# Design review: a minibinder against archaeal ribosomal protein uL23

The target was the large ribosomal subunit protein uL23 from Archaea.

Target sequence: MSIETFAILKHPLTTEKNVKLMQNENKLVFVVDRRASKIEIKKAAEELFKIKITKINTCILPSGKKKAYLKLSAETPAIDVATQLGLL

Starting binder sequence: SEAERRRNAKKVRELSVPFETVVAHAKKLKRIAEKREMPPGEIIQQLNWLLHLLRKMLKKLNFDTKGARRLKRRIRKTMRKIRAIIAALQ

Predicted structure:
Amino acid sequence: MSIETFAILKHPLTTEKNVKLMQNENKLVFVVDRRASKIEIKKAAEELFKIKITKINTCILPSGKKKAYLKLSAETPAIDVATQLGLL
Amino acid sequence: SEAERRRNAKKVRELSVPFETVVAHAKKLKRIAEKREMPPGEIIQQLNWLLHLLRKMLKKLNFDTKGARRLKRRIRKTMRKIRAIIAALQ
Repeated sequence: MSIETFAILKHPLTTEKNVKLMQNENKLVFVVDRRASKIEIKKAAEELFKIKITKINTCILPSGKKKAYLKLSAETPAIDVATQLGLL
Repeated sequence: SEAERRRNAKKVRELSVPFETVVAHAKKLKRIAEKREMPPGEIIQQLNWLLHLLRKMLKKLNFDTKGARRLKRRIRKTMRKIRAIIAALQ
């Protein structure tokens, strides 16, 4: 596991809107390293959570931070992952 | 073996960098909490994420060297500080 794996997922975004994404779209939302590619983000999340990521979307926030939306496979409810991580 | 000791010393050096990032993030969150610049629930959720990263780092330090013992002590101390911040916010 490379040093970059621990640095890529900086922290979750757990606003009420993002909790609805967990329930309705099976997505987790993180602030990530601004330089990280979708491939790097997918690899880091799969290594840290031992899960399968089916889709990643990213955007740059006005603050300059990069936000990543991580779509999980249907077999892995995002709510369950968030609960295991103490995010709820 | 000497090769194994070199691999383990390298692992300690490599984990020290993200560990220091976690320490800095936890200190920033403490200052944010003191200034009430973020809802306590959001701070607690970010702190729980940092605890998760620290637990993973401890799991990677599954060998016994001077460097590993020193880093594990620092990690455990940081985890205690984070848990105290969470308790104060609840």

All structures and binding effects described here were predicted by computation, and none was measured.

## 1. M to L at position 57

The first design changed M to L at position 57, in the binder's second helix, and was inferior to the starting sequence by the score. M57 had rested against target F6. The mutant could not be placed on the target with confidence, so its contacts offered no explanation, though methionine's reach and flexibility may have mattered. The starting design remained the incumbent.

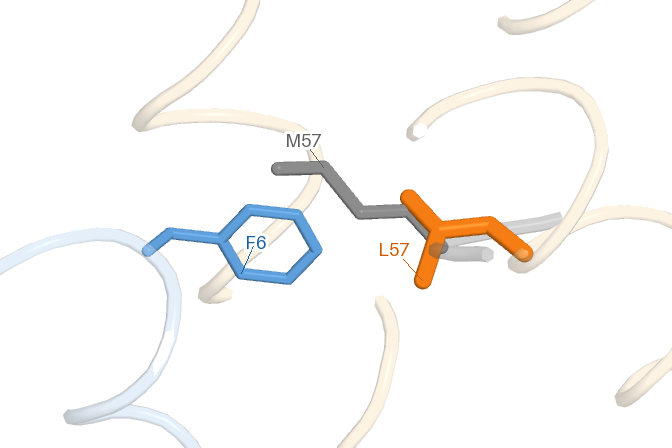
M to L at position 57 beside target F6, with the old side chain in gray, the new one in orange and the target in blue. Each close-up shows one of several predicted models, with close polar atoms joined by dashes; a bond that most other predictions lack is treated as absent in the text.

## 2. M to F at position 57

Mutating M to F at position 57 was expected to reduce affinity. An aromatic ring could in principle have stacked with target F6, but again no reliable binding arrangement emerged. Since leucine and phenylalanine are both nonpolar, hydrophobicity alone seemed insufficient here, and M57 was retained.

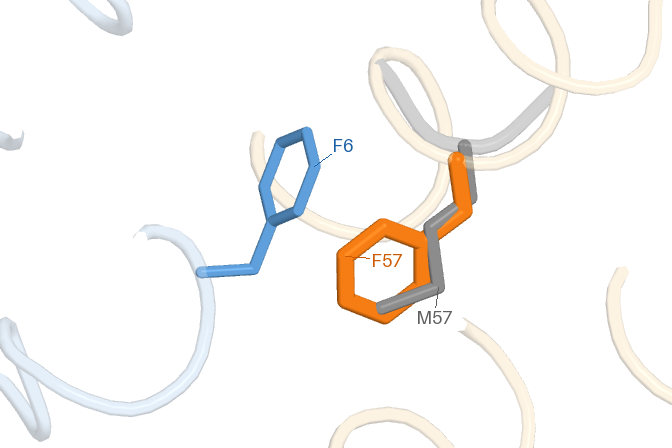
M to F at position 57, shown with target F6.

## 3. W to F at position 49

The design with W to F at position 49, in the second helix, was far superior by the score and became the incumbent. Binder W49 had lain against target L9, H11, P12, F30, L48 and F49, with hydrogen bonds to the backbone of target L9 and K10. Phenylalanine gave up those bonds but kept the packing and extended it to K10. Elsewhere, binder H52 gained contact with target L48 and F49, and binder K60 formed a hydrogen bond to the backbone of target M1. The smaller ring probably fitted this largely hydrophobic site better and let the helix settle against the target.

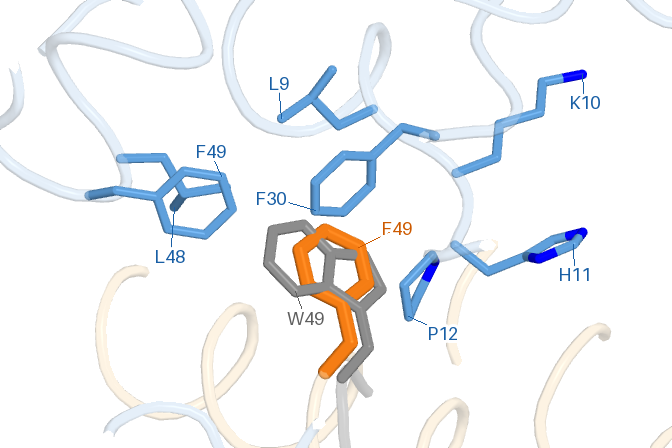
W to F at position 49 among target L9, K10, H11, P12, F30, L48 and F49.

## 4. L to S at position 53

A large reduction in affinity was expected from L to S at position 53, one turn farther along the second helix. L53 had leaned on target L48, whereas serine only grazed target F6 and L48. A short polar side chain probably left this nonpolar space poorly filled, and the mutation was dropped.

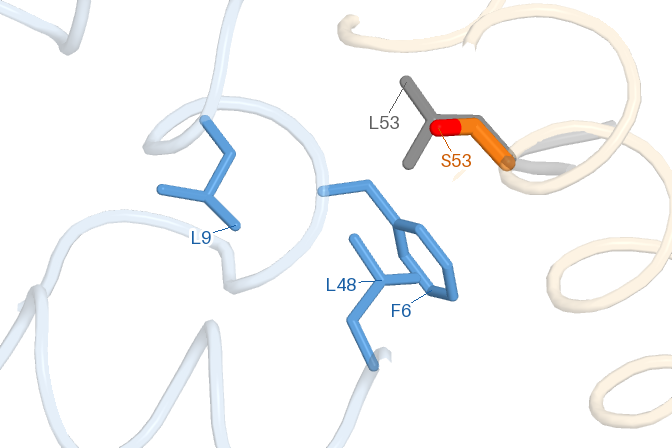
L to S at position 53, with target F6, L9 and L48.

## 5. L to M at position 53

Changing L to M at position 53 gave a design inferior to the incumbent by the score. Methionine met target F6 in place of target L48. The side chain was still hydrophobic, so the cost may have come from its longer, unbranched and more flexible shape. L53 stayed.

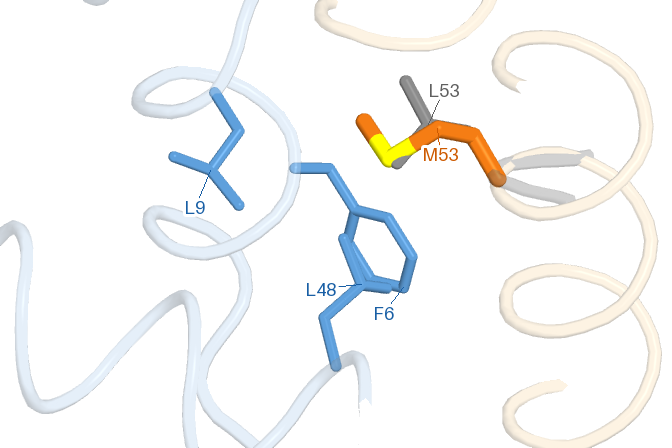
L to M at position 53 near target F6, L9 and L48.

## 6. K to V at position 60

The mutation of K to V at position 60, in the second helix, was expected to enhance affinity greatly. In the incumbent, K60 had touched target F6 and hydrogen-bonded to the backbone of target M1. Valine kept only the F6 contact, and binder H52 lost its packing against target L48. The gain despite these losses suggested that a compact nonpolar group suited the F6 ring better than lysine, whose charge is costly to shield from water. V60 was carried forward with binder F49.

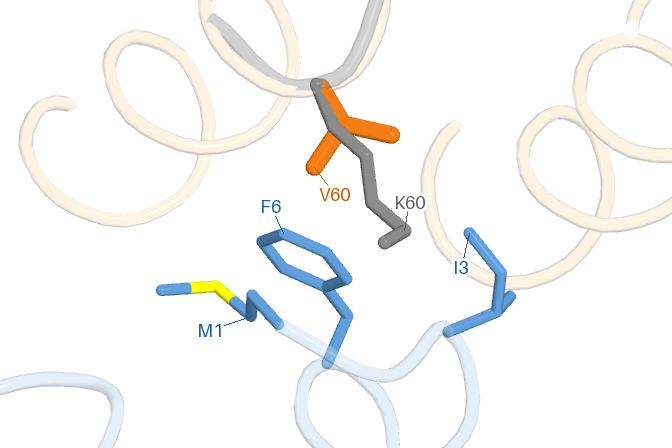
K to V at position 60, with target M1, I3 and F6.

## 7. Q to A at position 45

With Q to A at position 45, also in the second helix, the design was superior by the score. Q45 had contacted target T14, L87 and L88, forming hydrogen bonds to T14 and the backbone of L87. Alanine stayed against T14 and L87 without those bonds, while binder E42 gained contact with target T15. Its small size may have allowed a closer approach, and its preference for helices may also have helped. A45 joined F49 and V60 in the new incumbent.

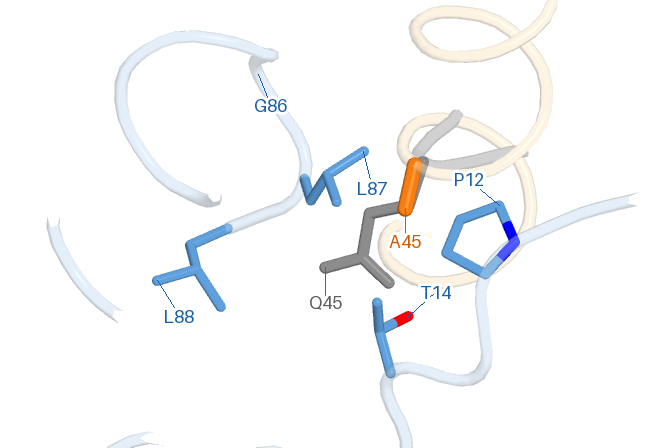
Q to A at position 45, with target P12, T14, G86, L87 and L88.

## 8. Q to N at position 90

Predicted affinity was essentially unchanged by Q to N at position 90, the binder's last residue. Neither amide made a lasting contact with the target from this terminal loop, which probably explained the indifference. The incumbent kept Q90.

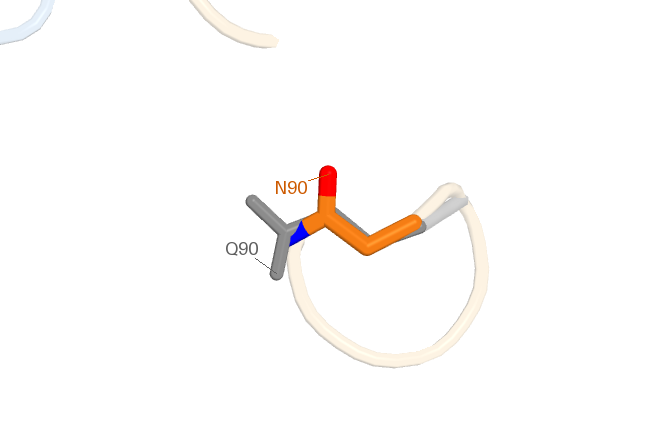
Q to N at position 90, with no target residue near enough to be drawn.

## 9. E to L at position 14

The design carrying E to L at position 14, in the first helix, was level with the incumbent by the score. Both side chains lay against target I3. Replacing a charge with a hydrophobic group apparently added little to that contact, and the mutation was not kept.

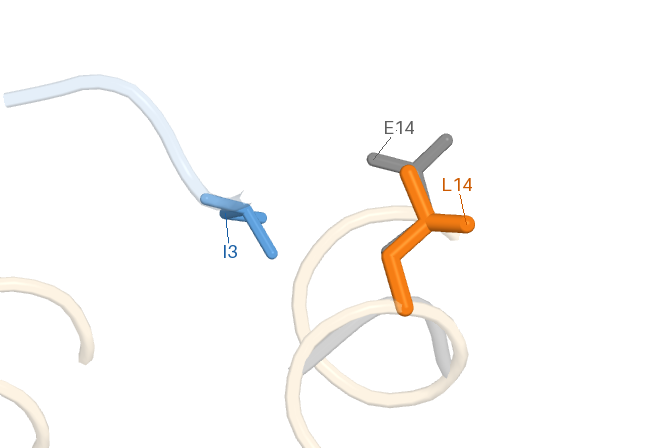
E to L at position 14 beside target I3.

## 10. L to V at position 53

Mutating L to V at position 53 was expected to leave affinity about the same. Like methionine, valine contacted target F6 instead of target L48, so that exchange was not necessarily harmful. A branched aliphatic side chain seemed to be what the position favored, although valine was tested in a later incumbent than serine and methionine. L53 was retained.

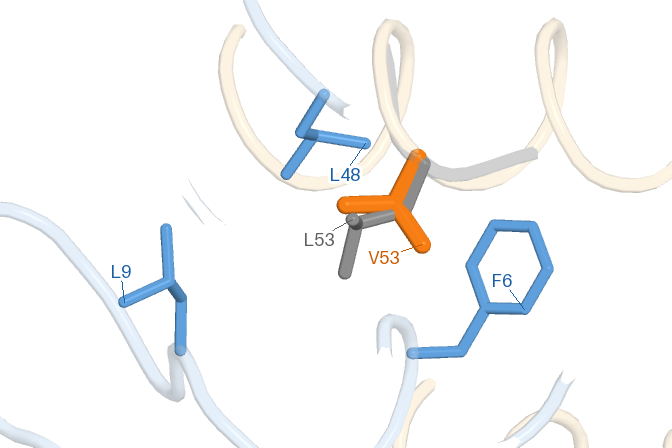
L to V at position 53, shown with target F6, L9 and L48.

## 11. E to K at position 14

Reversing a charge through E to K at position 14 made no appreciable difference by the score. Lysine touched target I3 as glutamate had, suggesting that the sign of the charge mattered little here. The incumbent stood.

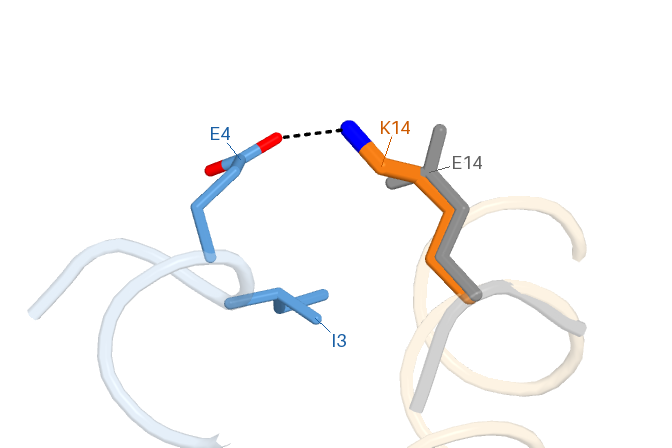
E to K at position 14, with target I3 and E4.

## 12. E to S at position 14

Little change in affinity was expected from E to S at position 14. Even this short side chain remained in contact with target I3, so length appeared unnecessary at this position. E14 stayed in place.

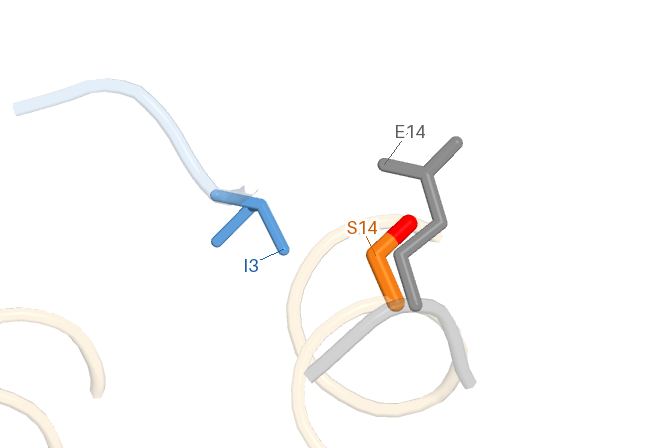
E to S at position 14 next to target I3.

## 13. E to W at position 14

The design with E to W at position 14 was inferior by the score and was set aside. Tryptophan still met target I3, but the contact between binder E42 and target T15 disappeared. Given that leucine, lysine and serine had been tolerated, the bulky ring may have shifted the binder enough to disturb another part of the interface.

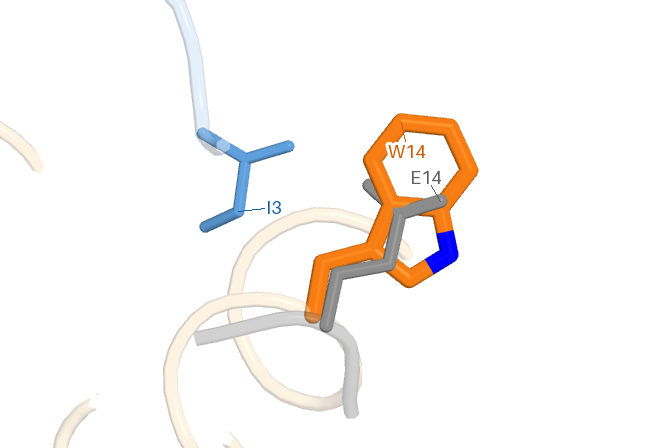
E to W at position 14, shown with target I3.

## 14. H to Q at position 25

Changing H to Q at position 25, in the first helix, produced a design comparable to the incumbent by the score. H25 had rested against target H11, while glutamine found no consistent partner. That contact therefore seemed to contribute little, but with nothing gained, H25 was kept.

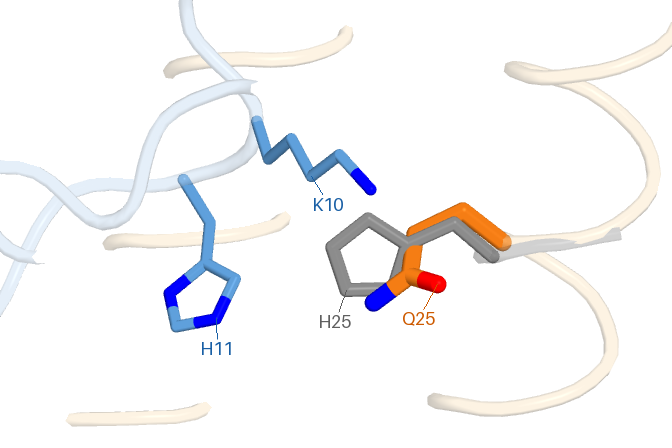
H to Q at position 25, with target K10 and H11.

## 15. K to E at position 56

The mutation of K to E at position 56, in the second helix, was expected to be neutral for affinity. K56 had lain against target M1, F6 and L48, close to the positive charge of target K50. Glutamate preserved the packing and removed the like-charge pairing. The lack of benefit suggested that any repulsion had been weak, or that another cost offset its removal. The incumbent kept K56.

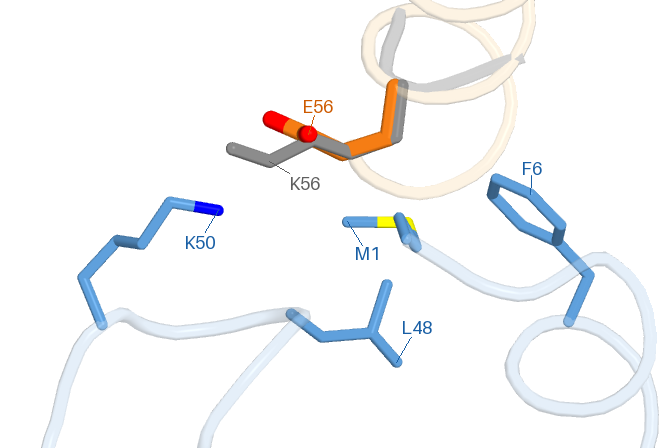
K to E at position 56 among target M1, F6, L48 and K50.

## 16. P to L at position 18

By the score, P to L at position 18, in the first helix, was neither superior nor inferior. P18 had touched target F6; leucine reached target I3 and A7 as well, while binder E14 lost its contact with I3. The new packing may simply have replaced the old, and the mutation was not adopted.

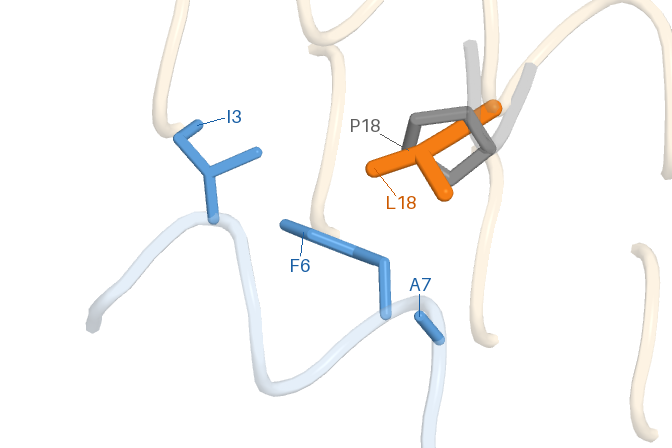
P to L at position 18, with target I3, F6 and A7.

## The final design and what the target favored

The best was design 7, which combined Q to A at position 45, W to F at position 49 and K to V at position 60. It was far superior to the starting design by the score, and its interface was predicted with confidence.

Final binder sequence: SEAERRRNAKKVRELSVPFETVVAHAKKLKRIAEKREMPPGEIIAQLNFLLHLLRKMLKVLNFDTKGARRLKRRIRKTMRKIRAIIAALQ

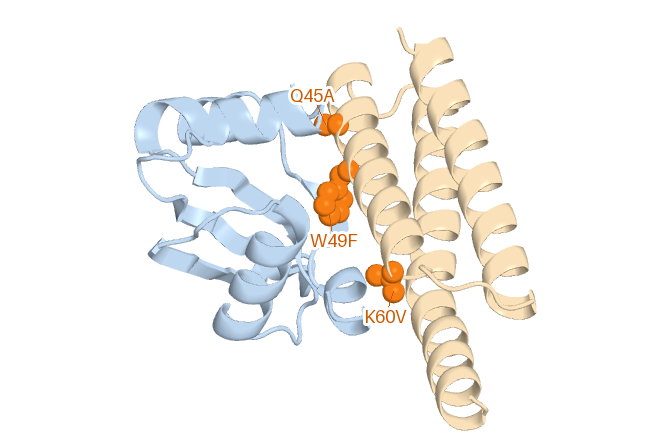
The whole final complex, with the target in pale blue, the binder in pale orange and the side chains that differ from the start as orange spheres.

The binder's second helix carried most of the modelled interface. The predictions favored phenylalanine over tryptophan at position 49, against target L9 through P12, F30 and F49, and a small alanine at position 45, beside target T14 and L87. Around target F6 and L48 they favored branched leucine or valine at position 53, methionine at 57 and compact valine at 60. Each retained mutation gave up hydrogen bonding, which suggested that nonpolar fit mattered more at those sites. Binder Q46 hydrogen-bonded to target H11, and binder N48 and H52 to the backbones of target G86 and L48 respectively, but their importance went untested.

The mutations tried at binder positions 18, 25, 56 and 90 made little difference, and position 14 accepted charged, small polar and aliphatic side chains. The predictions argued against tryptophan at 14 or 49, glutamine at 45, serine or methionine at 53, leucine or phenylalanine at 57, and lysine at 60.